# Shaping a minibinder for a DjlA domain protein

The target is a co-chaperone DjlA N-terminal domain-containing protein from an unclassified Bacteroidota organism, and the sequence used may be just one domain of it. The binding site is a mostly helical surface that mixes nonpolar patches with charged side chains.

Target sequence: MSSPMSRSVAGYHMLMILSAVDGRFNGKEDKIIRQFMEENLGQLPDLESEMDIISAMKSEDYALHFNTAMNDFYMDSTLDQRNHFLDMATRLVAADKQISKRENLFLNELYNAWEYEREI

Starting minibinder, 66 residues: SDEELLEAFVAAVRDGDREALERIIEEVKKDEDAASRFYYNIAEMLEEGKINNPRLARKGLFQLFQ

Predicted starting complex, target first:
Amino acid sequence: MSSPMSRSVAGYHMLMILSAVDGRFNGKEDKIIRQFMEENLGQLPDLESEMDIISAMKSEDYALHFNTAMNDFYMDSTLDQRNHFLDMATRLVAADKQISKRENLFLNELYNAWEYEREI
Amino acid sequence: SDEELLEAFVAAVRDGDREALERIIEEVKKDEDAASRFYYNIAEMLEEGKINNPRLARKGLFQLFQ
């Protein structure tokens, strides 16, 4: 079974992976993630089930899952929704003013996959 | 001169001046603490809608920690 994730689930997974790679879940990151869920679902999903999925995932699998989620998000979103998500994800990475190169690498992949148009 | 660098960054992305943008990025990267403050400030401005060419701004921003 290979059903794609909805925009909301894919977005939540990407934000959770970004939080997990710095080894800490903090209150600023929690607020940003909850804001995303409120804006994109109108209702909060079962966040504990989705968090359990990410928590059980090996860190070496984060990159593959992140790529799956970013593609699923793209297929279920508008340009405005993607631009807003990039800004929220960037804010998440910047939240404690200690920028992780690993988190920034994930953001750069989003930018290249979503915002980067054909380079001529 | 954090403020001056931020103003120069905003002007460079507004004008599409990729060479100025690259020079600013290379200067900011020399000091990780300055780079982190710069990243935070640009991320805030992007979310607040204060950057008129946000696509180019994001491209420049993500180069800070490559």

The binder's third helix lies against target Thr90, Arg91, Ala94 and the loop carrying Lys97 and Ile99. Its fourth helix reaches target Asp87, Asn104, Tyr111 and Glu115.

Each trial modifies the best design so far, called the template. All structures and binding outcomes here are computed, and only experiments could confirm them.

## Trial 1

Do p.Ala43Gln, p.Leu46His and p.Arg58Asn together hurt binding?

Result: Yes, predicted binding suffers greatly.

In the template, binder Ala43 rests on target Thr90, and binder Leu46 grazes target Asp87. Binder Arg58 forms salt bridges with target Asp87 and Glu115, which a short, neutral asparagine cannot do. That loss may matter, but the variant has no reliable bound structure and any of the changes could be responsible.

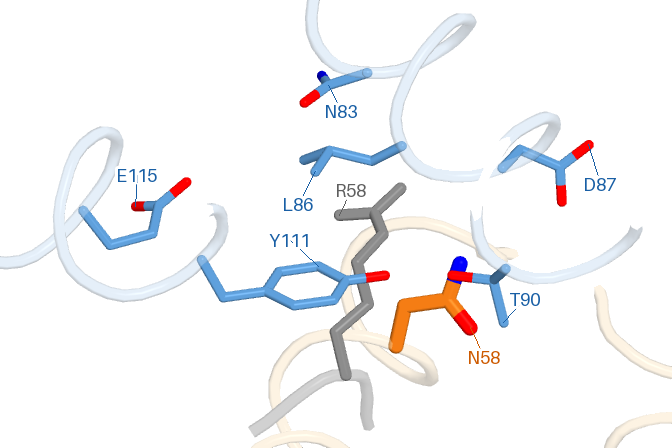
p.Arg58Asn near target Asp87, Tyr111 and Glu115, with the old side chain gray, the new one orange and target residues blue. Here and below, any dashes link polar atoms that lie close in one sampled model; the text goes by what most predictions agree on, which may be fewer bonds.

## Trial 2

Suppose p.Leu6Val, p.Ser36Tyr and p.Glu47Phe are present. Is this a poorer binder?

Result: No, it is predicted to be a better one, and it becomes the template.

Binder Ser36 touches only target Lys97, whereas tyrosine also covers Gln98 and Ile99. Binder Phe47 trades a salt bridge with target Arg91 for packing against Gln35, His84, Met88 and Arg91, while binder Glu44 takes over the bridge. Binder position 6 makes no lasting contact. The broader aromatic packing plausibly outweighs hydrogen bonds lost to target Asn104 and Glu115, though no single change can be credited.

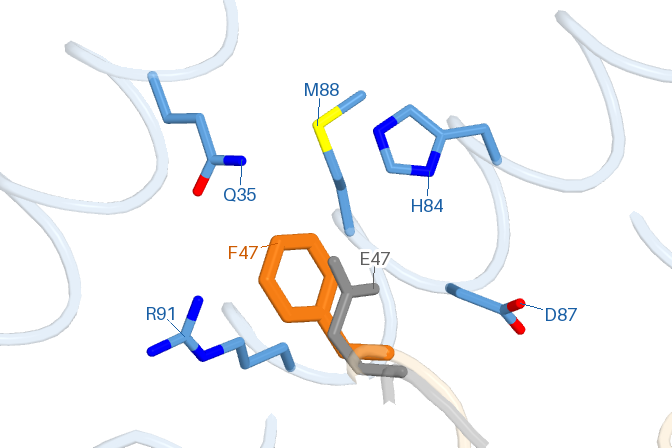
p.Glu47Phe among target Gln35, His84, Met88 and Arg91.

## Trial 3

Do p.Arg18Lys, p.Tyr39Trp and p.Phe47Leu make the binder less effective?

Result: Yes, far less effective, by prediction.

No convincing complex emerges. Binder Tyr39 fits against target Thr90, Ala94 and Ile99, where tryptophan may be too bulky, and leucine offers less surface than binder Phe47. Binder Arg18, in helix 2, lacks a stable target contact. This trial cannot separate their effects.

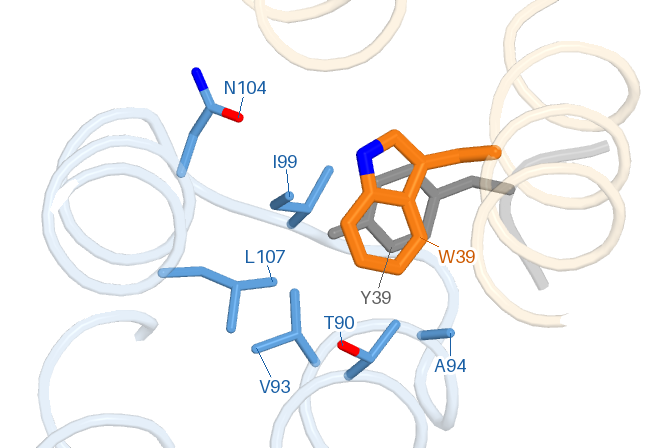
p.Tyr39Trp beside target Thr90, Val93, Ala94 and Ile99.

## Trial 4

Briefly, what does p.Leu46Ala do to binding?

Result: It severely impairs predicted binding.

Binder Leu46, in helix 3, only brushes target Asp87, yet the alanine variant cannot be placed with confidence. So faint a contact does not explain the loss; perhaps leucine supports the binder's own helix packing.

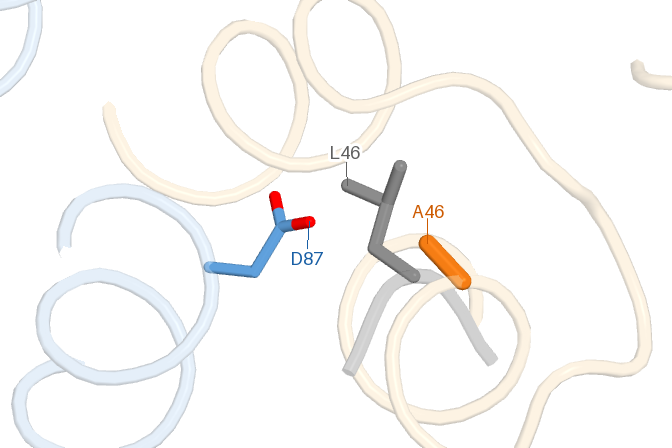
p.Leu46Ala near target Asp87, with the variant overlaid on the template's pose.

## Trial 5

True or false: p.Arg58Glu with p.Phe62Glu alters binding very little?

Result: False; modelled binding deteriorates sharply.

In the template, binder Arg58 pairs with target Asp87, and binder Phe62 lies against target Leu107 and Tyr111. The variant's placement is uncertain, but these helix 4 glutamates would probably set like charges together and put a charge on nonpolar surface.

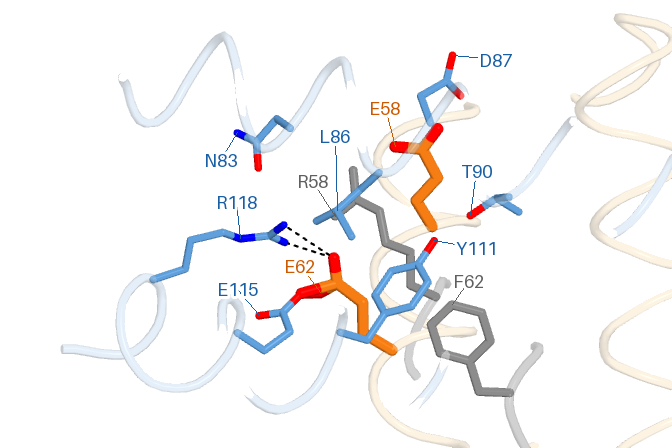
p.Arg58Glu and p.Phe62Glu with target Leu86, Asp87, Tyr111 and Glu115.

## Trial 6

Which binds more tightly, the p.Leu56Ile variant or the template?

Result: The template is predicted to.

Binder Leu56 has no persistent target contact, and isoleucine merely skims target Ile120, so the contacts offer little explanation. Isoleucine branches closer to the backbone, which may suit helix 4 less well.

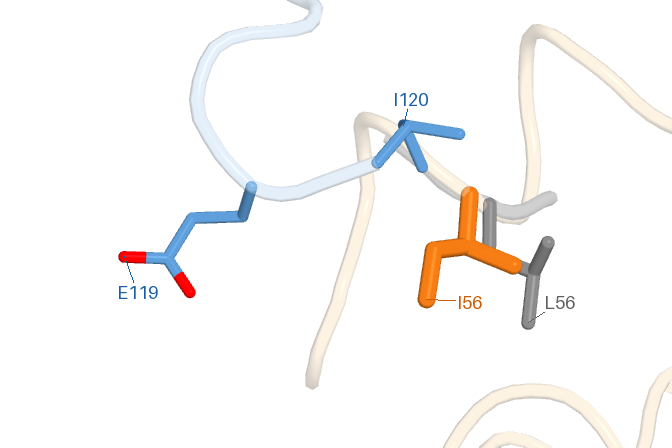
p.Leu56Ile near target Glu119 and Ile120.

## Trial 7

Do p.Ala43Gln and p.Gln66Leu hurt binding?

Result: Yes, computed binding drops steeply.

The variant finds no dependable position on the target. Binder Ala43 sits directly against target Thr90, possibly leaving no room for glutamine, while the binder's terminal Gln66 hardly reaches target Asn104. Trial 1 also includes p.Ala43Gln, making crowding a reasonable suspicion, although neither trial isolates it.

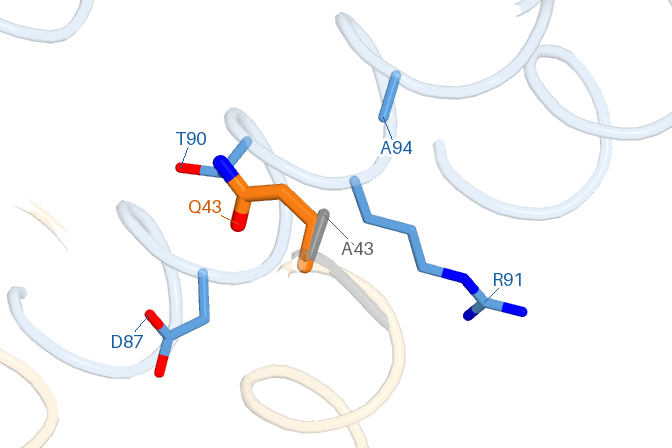
p.Ala43Gln, superimposed on the template's pose, near target Asp87, Thr90, Arg91 and Ala94.

## Trial 8

Suppose the binder carries p.Leu46Thr. Does it become a poorer binder?

Result: Yes, it is expected to be much poorer.

Threonine could in principle hydrogen-bond to target Asp87, which binder Leu46 lightly touches, but no credible complex forms. As with alanine, the loss of leucine's nonpolar shape may be the problem.

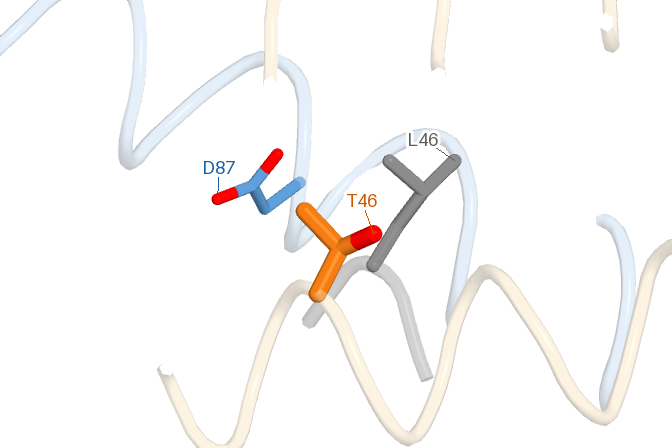
p.Leu46Thr beside target Asp87.

## Trial 9

Do p.Tyr36Trp, p.Tyr40Trp and p.Lys59Tyr render the binder less effective?

Result: Yes, much less effective in the prediction.

In the template, binder Tyr36 lines the target loop, binder Tyr40 hydrogen-bonds to target Lys28, and binder Lys59 leans on target Tyr111. Tryptophan removes tyrosine's hydroxyl and adds bulk, which could disturb this fit. With no trustworthy structure, the cause stays open.

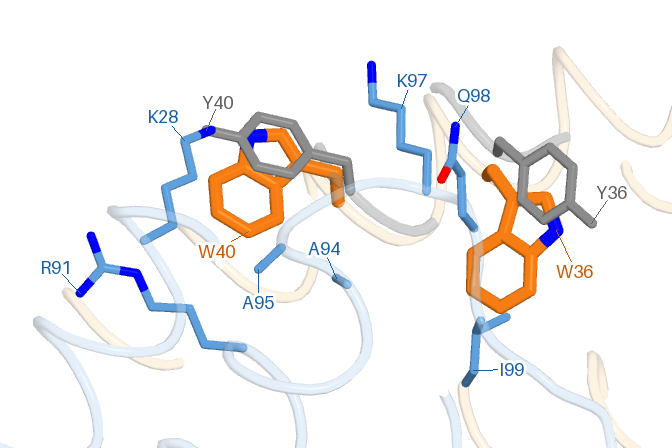
p.Tyr36Trp and p.Tyr40Trp near target Lys28, Ala94, Lys97 and Ile99.

## Trial 10

In brief, how does p.Phe62Val affect binding?

Result: It improves predicted binding, giving a new template.

Binder Val62 keeps the backbone hydrogen bond to target Asn104 and the contact with Tyr111, but touches target Asn108 in place of Leu107. Binder Lys59 leaves target Tyr111 to hydrogen-bond with Asn108 and Asn112. A compact nonpolar side chain may let helix 4 settle more comfortably.

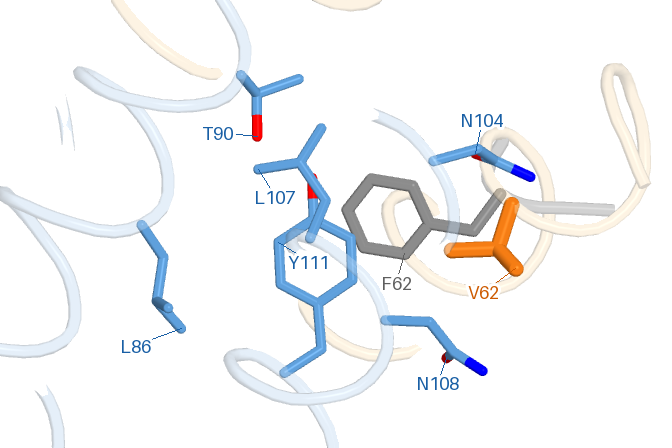
p.Phe62Val among target Asn104, Leu107, Asn108 and Tyr111.

## Trial 11

True or false: p.Phe47Leu makes little difference to binding?

Result: False; predicted binding weakens.

In this template, binder Phe47 reaches the target's Phe36, Asn40, His84, Met88 and Arg91. Leucine retains target Met88 and Arg91 and adds Asp87, but loses the others. New contacts nearby, including a hydrogen bond from binder Tyr40 to target Arg91, apparently cannot replace the ring's reach.

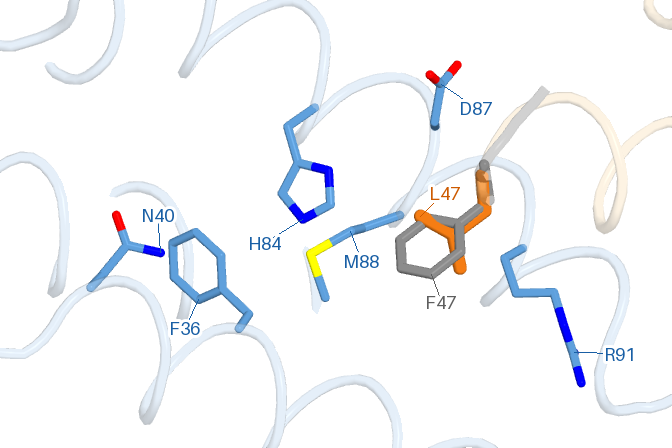
p.Phe47Leu with target Phe36, Asn40, His84, Met88 and Arg91.

## Trial 12

Compare the p.Val62Thr variant with the template: which binds more tightly?

Result: The template, by a wide predicted margin.

Threonine resembles valine in shape, with a hydroxyl replacing a methyl. It keeps valine's contacts and adds a hydrogen bond to target Asn108, while binder Lys59 loses its own bond to that residue. The cost of partly burying a polar group may explain why the new bond does not pay off.

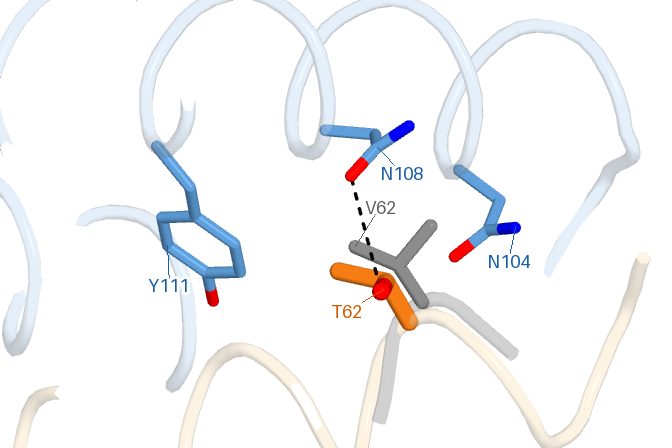
p.Val62Thr beside target Asn104, Asn108 and Tyr111.

## Trial 13

Do p.Phe38Leu and p.Lys59Arg hurt binding?

Result: No, they help predicted binding, and both join the template.

Binder position 38 has no regular target contact before or after, and binder Arg59 gives up lysine's hydrogen bonds to target Asn108 and Asn112. Elsewhere, binder Leu46 now presses on target Asp87, and binder Phe47 reaches target Gln35. Helix 3 may seat better, but the contacts do not clearly explain the gain or assign it to either change.

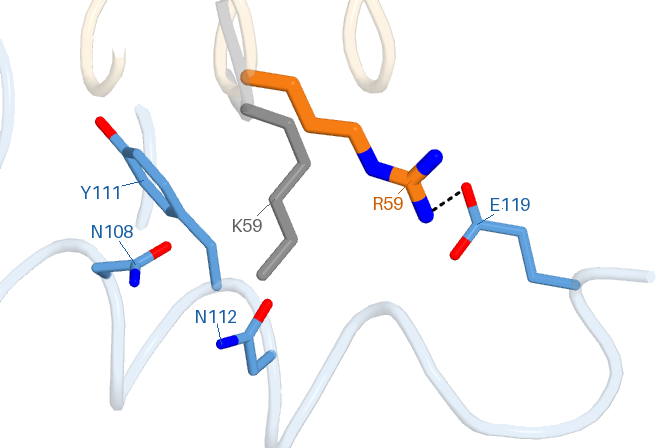
p.Lys59Arg near target Asn108, Tyr111, Asn112 and Glu119.

## Trial 14

Suppose p.Glu44Arg and p.Val62Lys are introduced. Is the binder poorer?

Result: Yes, it is modelled as far poorer.

The bound arrangement becomes uncertain. Binder Glu44 pairs with target Arg91, so arginine could turn attraction into repulsion. Lysine brings length and charge to where binder Val62 meets target Asn108 and Tyr111. Either could do the damage.

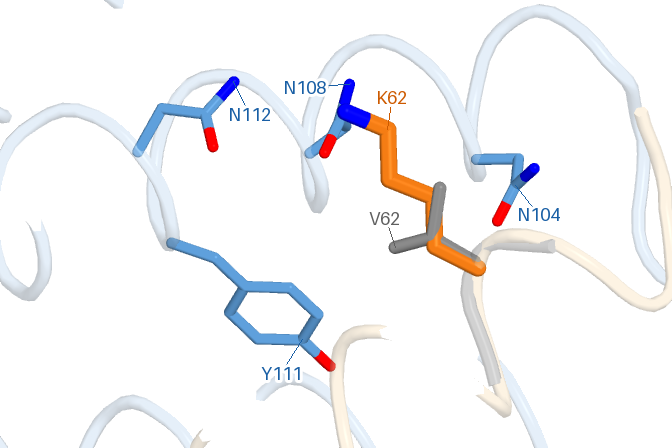
p.Val62Lys, laid over the template's pose, beside target Asn104, Asn108, Tyr111 and Asn112.

## Trial 15

Does p.Leu46Phe make the binder less effective?

Result: Yes, its predicted binding is far weaker.

Binder Leu46 now rests against target Asp87, and the phenylalanine variant yields no well-defined complex. Since alanine and threonine also fare badly, this position seems to need leucine's particular size and shape, beyond nonpolar character alone.

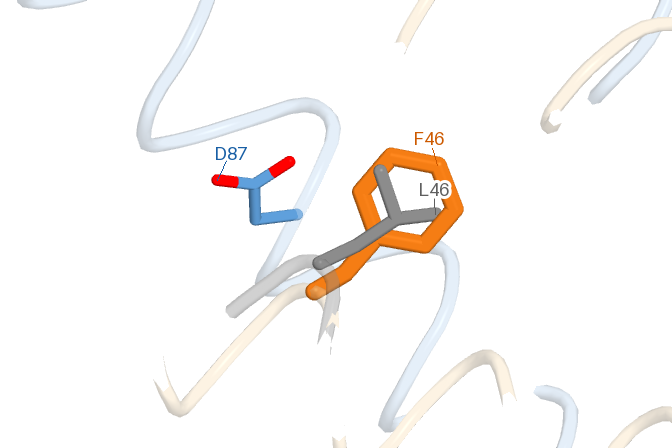
p.Leu46Phe next to target Asp87.

## Trial 16

Briefly, what do p.Tyr36Glu, p.Leu61Ala and p.Val62His do to binding?

Result: They greatly impair computed binding.

Binder Tyr36 covers target Lys97 and Ile99 and hydrogen-bonds to the backbone of Ala94, a role glutamate is unlikely to fill. Alanine trims binder Leu61, which grazes target Thr90 and Asn104, and histidine is larger and more polar than binder Val62. The variant cannot be reliably positioned, and the blame cannot be divided.

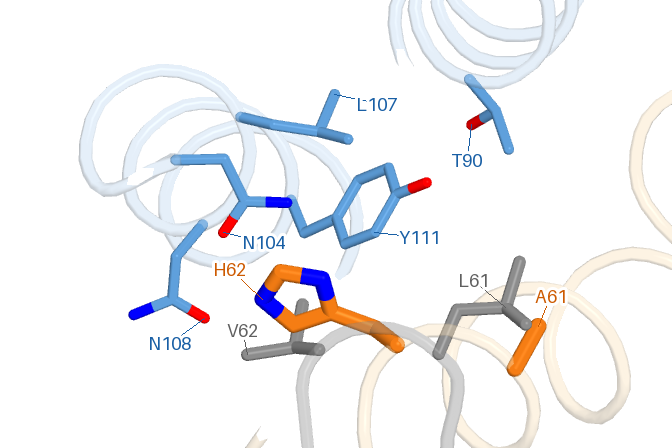
p.Val62His and p.Leu61Ala near target Thr90, Asn104, Asn108 and Tyr111.

## What this target wants

The best design comes from trial 13 and is predicted to bind far better than the start, with a confidently modelled interface. It carries p.Leu6Val, p.Ser36Tyr, p.Phe38Leu, p.Glu47Phe, p.Lys59Arg and p.Phe62Val.

Final sequence: SDEELVEAFVAAVRDGDREALERIIEEVKKDEDAAYRLYYNIAEMLFEGKINNPRLARRGLVQLFQ

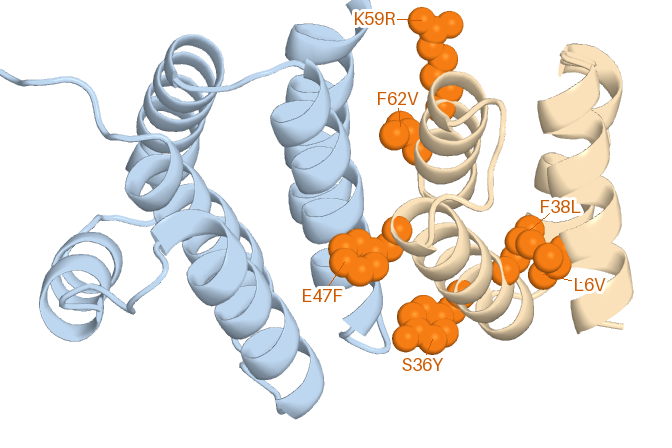
The final complex, with the target pale blue, the binder pale orange and side chains that differ from the start as orange spheres.

On binder helix 3, the predictions favor aromatic coverage: Tyr36, Tyr39 and Tyr40 around target Ala94 and the adjoining loop, and binder Phe47 against target His84, Met88 and Arg91. Between them, the best design keeps a small Ala43 facing target Thr90, an acidic Glu44 for target Arg91, and Leu46 beside target Asp87.

On binder helix 4, they favor a compact, nonpolar Val62 against target Asn108 and Tyr111, alongside a positive Arg58 that bridges target Asp87 and Glu115. Binder Arg55 and Phe65 add contacts at either end.

The clearest things to avoid in the binder, each predicted from a lone change, are alanine, threonine or phenylalanine at 46, leucine at 47, isoleucine at 56 and threonine at 62. Combined changes argue more tentatively against enlarging Ala43, swapping the interface tyrosines for tryptophan, reversing the charge at 44 or 58, or putting a charge at 62.